# A minibinder meets a Zunongwangia esterase, swap by swap

The target was an SGNH hydrolase-type esterase domain-containing protein from a Zunongwangia species, or possibly one domain of that protein: MIEKAHAKGIKVYGATVLPFAKSFYDTDFRLEARDQINEWIRTSGKFDALIDFDALMRNPDDVATILPDVHTGDFLHPNEAGYDKMGKYIDLQLFK

The starting design was a 66-residue minibinder: QEELKHRKLAALLKDYYESLSKGEGHTVLLDEGTTVRIRPGSPFKDPEIANDPELSATVIEVRKNQ

Structure prediction before any mutation:
């Protein structure tokens, strides 16, 4: 992945999977899969940088759940404030 | 200038996450020399994971046009 991108002059960043506990999507299997995928994103060395949307958007009192004020009410999809928060979180130095 | 870039990134994220079930990539011209693409990607081969777009890593690709 990263080697092919670098041959084409492309930088590649990995962003973690948002939390979805209490949503209609919540199952034990999916929560475990999300943990494994996020661990890979954070530790694999396959990305030029990490954009940790999971850490940004999770409820610190219930880390498998998205923050109350940044989803549409379904515990899954960011609302407009959520997207604004995510967009502002991305370090613009990553695009220089 | 930075506020515009942040708004473009927010819009890109919205387009991506709202269409995530389709597995599509989305692209924005962040500035005159920089293209940013966002897409799903998964390193896992388990069909229950690989075929589920909500369990994909979000991959952000940056190309300098010059």
């Amino acid at each position: 992945m990263i080697e092919k991108a670098h041959a084409k002059g492309i930088k590649v960043y990995g962003a973690t999977v948002l939390p979805f506990a209490k949503s209609f999507y919540d199952t034990d299997f999916r929560l475990e899969a999300r943990d494994q995928i996020n661990e890979w994103i954070r530790t694999s060395g396959k990305f030029d940088a990490l954009i940790d949307f999971d850490a940004l958007m999770r409820n610190p009192d219930d880390v498998a759940t998205i923050l109350p004020d940044v989803h549409t009410g379904d515990f899954l999809h960011p609302n407009e404030a959520g997207y604004d928060k995510m967009g502002k979180y991305i370090d613009l130095q990553l695009f220089k | 200038q930075e506020e515009l870039k942040h708004r473009k990134l927010a819009a890109l994220l919205k387009d991506y996450y709202e269409s995530l079930s389709k597995g599509e990539g989305h692209t924005v011209l962040l500035d005159e020399g920089t293209t940013v693409r966002i897409r799903p990607g998964s390193p896992f081969k388990d069909p229950e994971i690989a075929n589920d777009p909500e369990l994909s890593a979000t991959v952000i690709e940056v190309r300098k046009n010059q």

The site had three parts. The binder's first helix lay against a largely hydrophobic surface that included target F53, Y83, M86, I90 and F95. Its second helix and nearby loops covered target F20, Y25 and the helix running from F29 to I41. Its last strand paired with the target's backbone at K11, Y13 and A15.

All structures and outcomes here were computed rather than measured. Each step made two swaps in the template, meaning the best design up to that point.

## The first helix and the loops

Step 1 combined H6->R and G25->S. Binder H6 had rested against target K88 and L92, while G25 sat in a loop with no lasting target contact. When these swaps went into the binder, predicted affinity rose, and the variant became the template.

R6 kept the histidine's neighbors and added hydrogen bonds to the backbone of target G87, K88 and I90. Arginine suits the exposed carbonyls near the end of a helix, which may explain the gain. S25 stayed off the interface, though an indirect contribution could not be excluded.

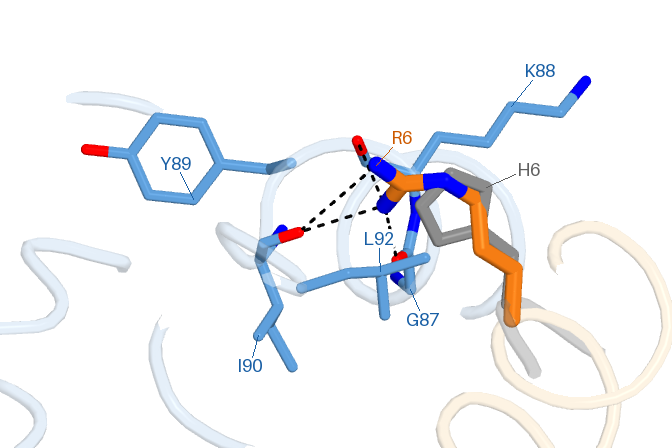
H6->R beside target G87, K88, I90 and L92, with the old side chain in gray, the new one in orange and target residues in blue. Each close-up shows one of several predicted models, with close polar atoms joined by dashes; the text follows the consensus of the predictions, so the two can differ.

Step 2 tried L13->W and I49->T. L13, in the first helix, had nestled against target F53 and M86, and I49, in the second, against target F29. In terms of predicted binding, the pair left the binder far inferior to the template.

W13 touched target A15 and F53 but lost M86, and T49 had no steady partner. The tryptophan was probably too bulky, the threonine too small and polar, or both.

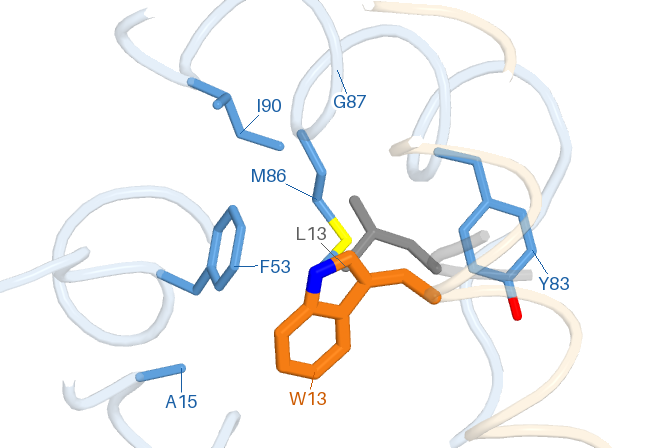
L13->W among target A15, F53, Y83 and M86.

Step 3 brought S56->D and E61->K. Loop residue S56 had only grazed target V17 and I37, and E61, on the last strand, had leaned on target I10. The swaps made modelled binding weaker.

K61 still met target I10. D56 settled against target I37, while binder F44 lost that residue and binder P43 lost target W40. A carboxylate pressed onto a hydrophobic patch was a plausible cost, although the charge reversal at 61 may also have mattered.

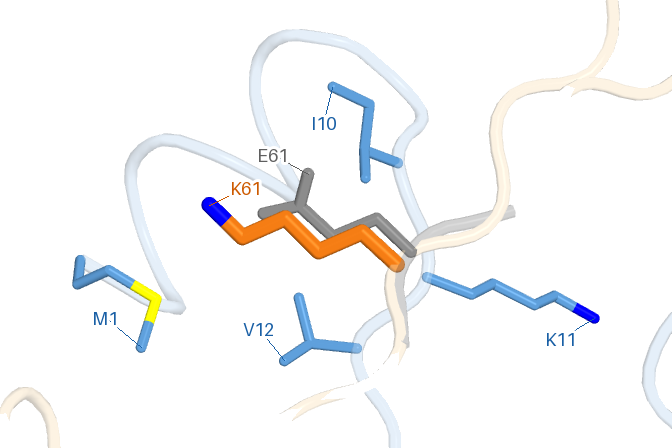
E61->K near target M1, I10, K11 and V12.

Step 4 paired L13->K with D52->E. L13 had touched target F53 and M86, and loop residue D52 had hydrogen-bonded to target Y25. This variant of the template was predicted to be a much weaker binder.

It could not be placed reliably on the target, so there were no new contacts to read. Burying a charged lysine among hydrophobic side chains seemed a likelier problem than lengthening an acid.

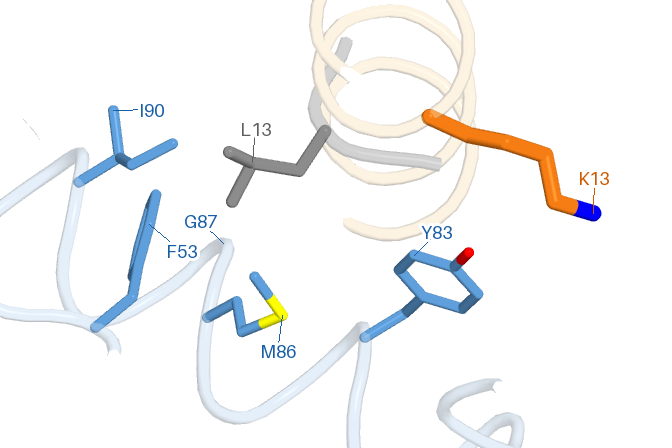
L13->K with target F53, Y83, M86 and I90.

Step 5 made the swaps L9->V and L55->M. From the first helix, L9 had reached target I90 and F95, while loop residue L55 had sat among target F20, Y25, R30 and A33. The expected effect on affinity was severely detrimental.

V9 lost target I90, and M55 lost target F20. Both new residues were still hydrophobic, which suggested that length and shape mattered too at one or both positions.

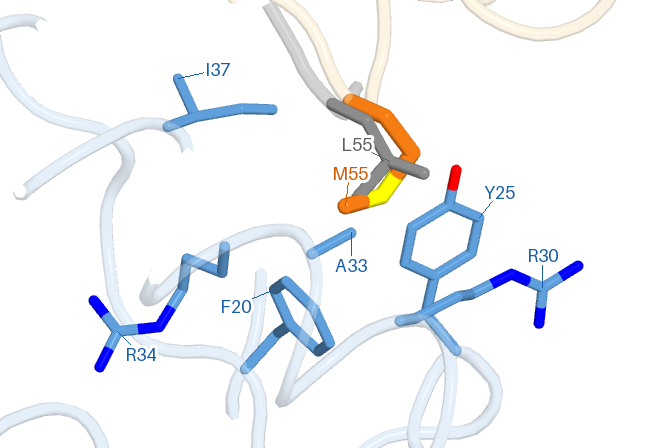
L55->M among target F20, Y25, R30 and A33.

Step 6 introduced E54->I and A57->V. Loop residue E54 had lain against target Y25, and A57, on the last strand, against target I41. The computed consequence was strengthened binding, and both swaps joined the template.

I54 touched target F20 as well as Y25, and V57 stayed on target I41. Elsewhere, binder A10 and L13 picked up target Y83. A little more hydrocarbon probably covered these nonpolar surfaces better, though neither swap was tested alone.

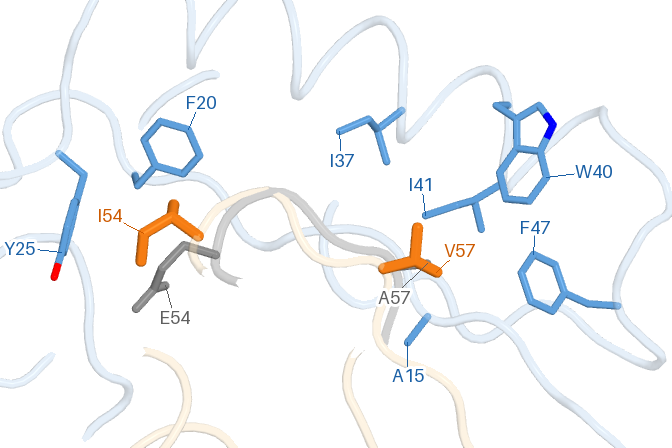
E54->I and A57->V with target F20, Y25, I37, W40 and I41.

Step 7 changed neighbors in the first helix, L9->A and A10->Q. L9 had contacted target I90 and F95, and A10 had contacted target Y83. With these swaps in the binder, predicted affinity fell sharply.

Q10 kept target Y83 and added D84, but A9 merely brushed target G87 and I90. Binder R6 also lost its hydrogen bonds to the target backbone. As in step 5, shortening residue 9 may have left a gap under the helix.

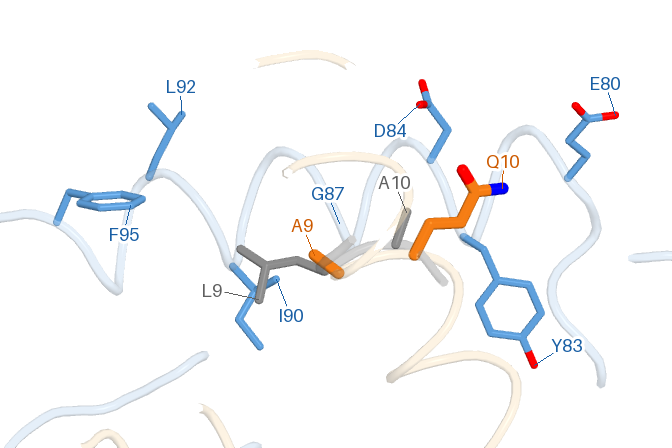
L9->A and A10->Q facing target Y83, D84, G87, I90 and F95.

## The last strand and its surroundings

Step 8 put in two tyrosines, L13->Y and V57->Y. L13 had been touching target F53, Y83 and M86, and V57 target I41. For binding the target, the result was predicted to be far inferior to the template.

Y13 kept the leucine's partners, and Y57 spread across target I37, W40, I41 and F47, so the contacts did not readily explain the drop. Crowding or a buried hydroxyl may have been responsible, and binder Y17 did lose target M86.

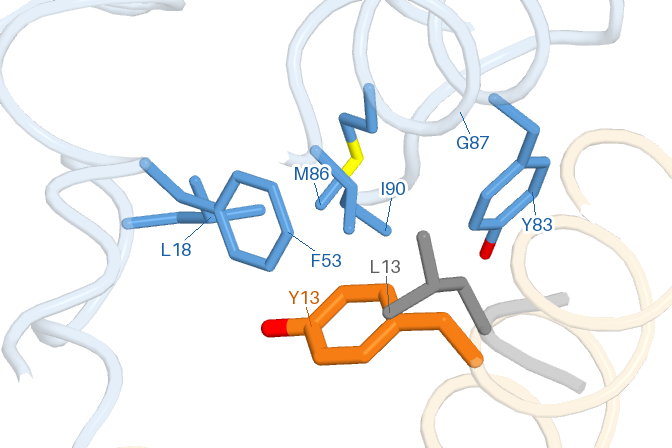
L13->Y among target L18, F53, Y83 and M86.

Step 9 tested T58->Y and K64->R, both on the last strand. T58 had rested on target A15 and shared a backbone hydrogen bond with it, and K64 had hydrogen-bonded to the backbone of target F95. The swaps made computed binding much weaker.

Y58 kept the backbone bond but no longer fitted against target A15, and R64 shifted to target K96. Strand pairing alone was apparently not enough: the compact threonine, the lysine's original bond or both may have helped seat the strand.

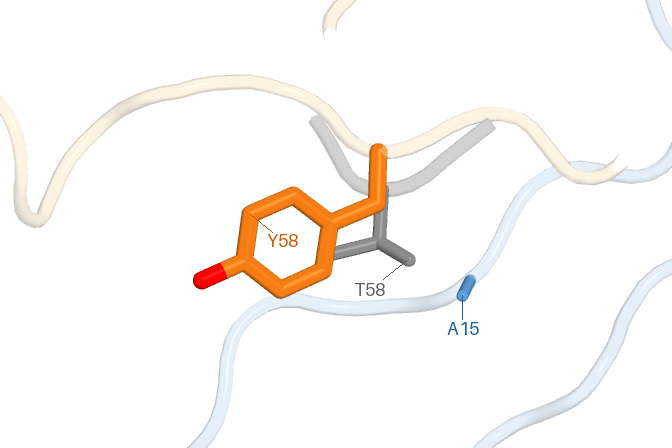
T58->Y beside target A15.

Step 10 carried E2->S and R63->K, near opposite ends of the binder. E2 had touched target L92, and R63 target I10. The variant was modelled as about as effective a binder as the template, which stayed unchanged.

S2 only skimmed target L92, and K63 held on to target I10. The first contact was probably peripheral, and lysine's long aliphatic stem could presumably stand in for arginine's.

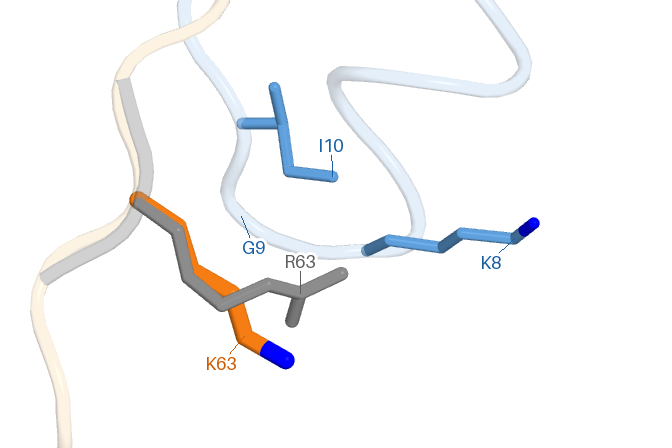
R63->K near target K8, G9 and I10.

## Around the two helices

Step 11 combined A10->S and I54->Y. A10 had sat against target Y83, and I54 against target F20 and Y25. The predicted effect on affinity was detrimental.

S10 hydrogen-bonded to the backbone of target Y83. Y54 kept target Y25, reached L76 and bonded to H77, but let go of F20. Polar groups must shed water to form such bonds, so the gains may not have repaid the lost nonpolar contacts.

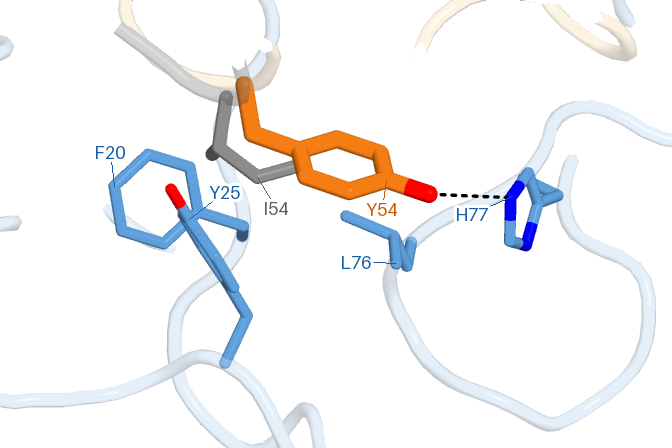
I54->Y with target F20, Y25, L76 and H77.

Step 12 tried G41->A and E48->R. Binder G41, on the second strand, had no regular target partner, and E48, in the second helix, had lain on target F29. The expected consequence was stronger binding, and this design became the template.

A41 remained off the interface and R48 still lay on target F29, so the contacts left the gain unexplained. Arginine may have suited the aromatic ring better than glutamate did, or alanine may have stiffened the binder.

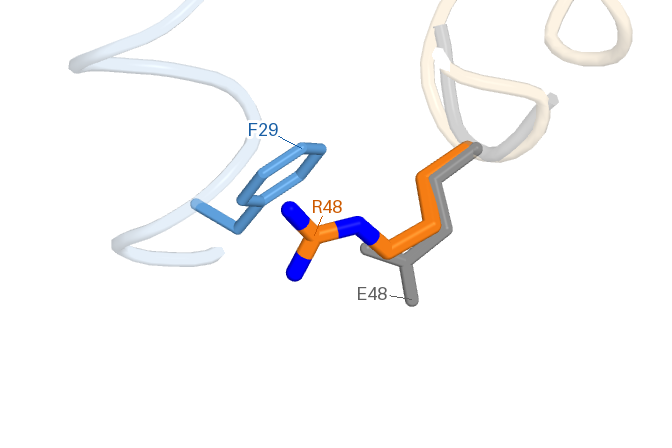
E48->R beside target F29.

Step 13 paired the reversal R6->H with F44->N. R6 had touched target K88 and L92 and bonded to the nearby backbone, while loop residue F44 had covered target I37 and W40. When both went in, predicted affinity roughly held, and the template kept R6 and F44.

H6 retained its neighbors without the hydrogen bonds, and N44 made no lasting contact. Binder K5 and P43 gained target L92 and I37, respectively, perhaps compensating. Neither old residue looked essential, a reason for caution in crediting step 1 to the arginine alone.

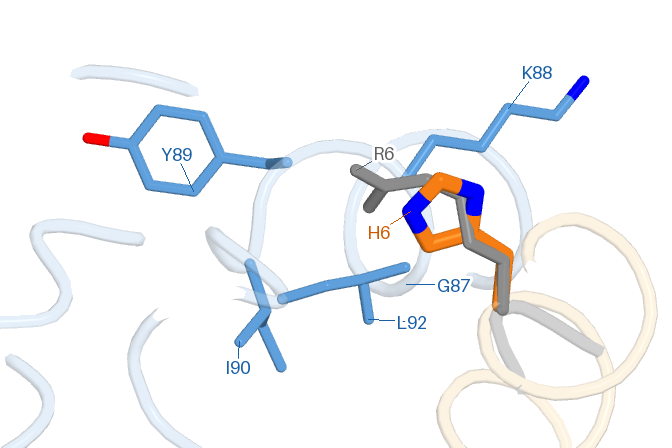
R6->H beside target G87, K88, I90 and L92.

Step 14 made two loop swaps, P43->F and D46->V. P43 had leaned on target W40, and D46 had hardly reached target F29. In terms of modelled binding, the pair made the binder inferior to the template.

F43 touched target I2, W40 and F47, while V46 found no steady partner. Binder D52 lost its salt bridge to target R30, and binder I54 lost target F20. The swaps may have reshaped the loop at the expense of contacts farther along.

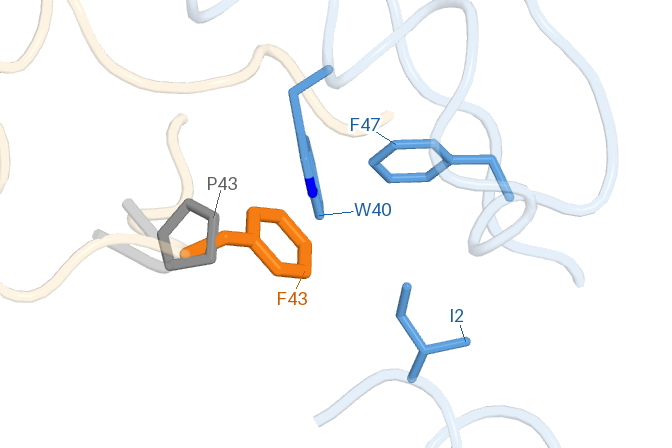
P43->F with target I2, W40 and F47.

## The last strand and the loop before it

Step 15 brought E18->R and I60->V. E18, in the first helix, had made only glancing contact with target Y83. I60 had lain against target Y13 and paired with its backbone. The swaps made predicted binding little different, and neither was kept.

R18 stayed at the fringe, while V60 preserved the strand contacts and added target I51. Valine, beta-branched like isoleucine, probably did the same job.

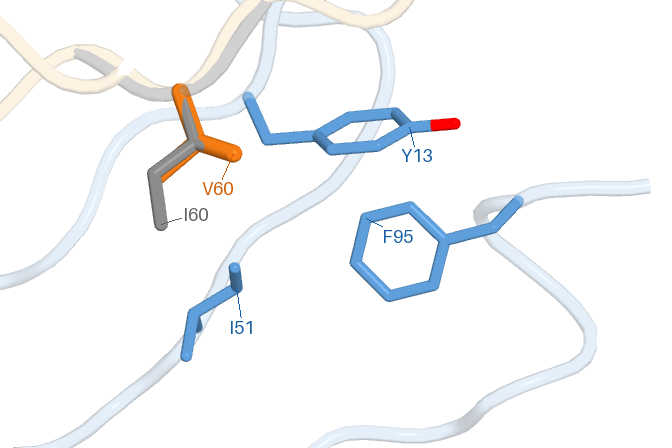
I60->V among target Y13, I51 and F95.

Step 16 combined E18->M and L55->W. E18 had just brushed target Y83, whereas L55 had been surrounded by target F20, R30, A33, R34 and I37. As a variant of the template, this was computed to be a far weaker binder.

M18 remained marginal. W55 lay against target F29, A33, Q36 and I37, and binder R48 and I49 both lost target F29. The indole was likely too large for the leucine's pocket and displaced the second helix.

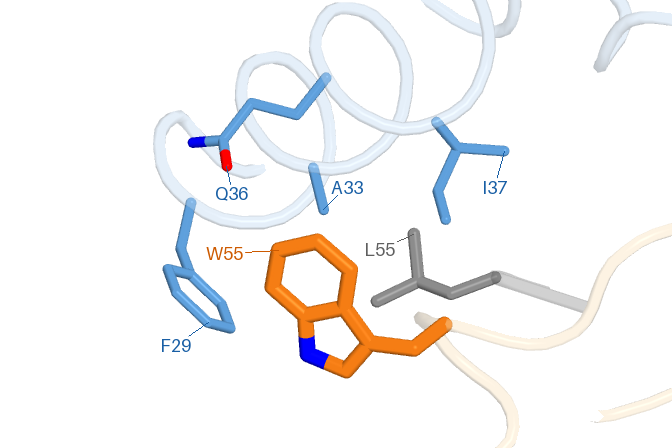
L55->W near target F29, A33, Q36 and I37, with the old binder laid onto the new pose.

## The whole interface

The best design came from step 12 and was predicted to bind far better than the start. It carried H6->R, G25->S, G41->A, E48->R, E54->I and A57->V.

Its sequence was: QEELKRRKLAALLKDYYESLSKGESHTVLLDEGTTVRIRPASPFKDPRIANDPILSVTVIEVRKNQ

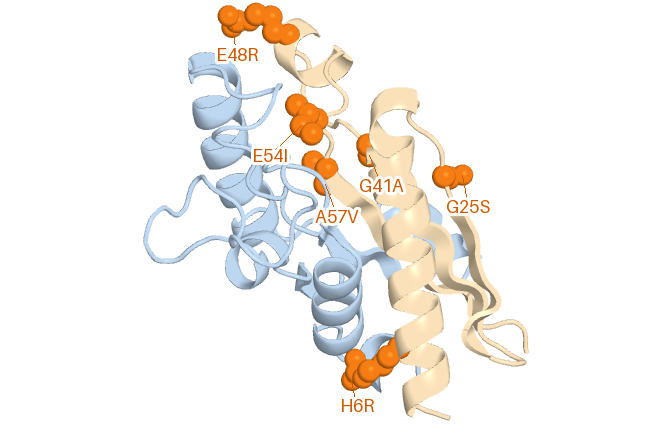
The final complex, with the target in pale blue, the binder in pale orange and side chains that differ from the start as orange spheres.

The predictions favored closely fitted hydrophobic residues, though paired swaps left each position's share uncertain. Binder positions 9, 13 and 55 appeared to carry the interface, and each did best as leucine: L9 on target I90 and F95, L13 on target F53, Y83 and M86, and L55 between target F20 and the helix around A33. The last strand paired with target K11, Y13 and A15, with threonine favored at binder position 58 and either isoleucine or valine at 60.

Around that core, the favored binder had isoleucine at 54, valine at 57, alanine at 10 and proline at 43. It had arginine at 48 and at 6, although the latter seemed replaceable, and positions 2, 18, 44 and 63 also tolerated change. The predictions argued against shortening residue 9, placing large aromatics at 13, 43, 54, 55, 57 or 58, and putting charge against hydrophobic surface at 13 or 56.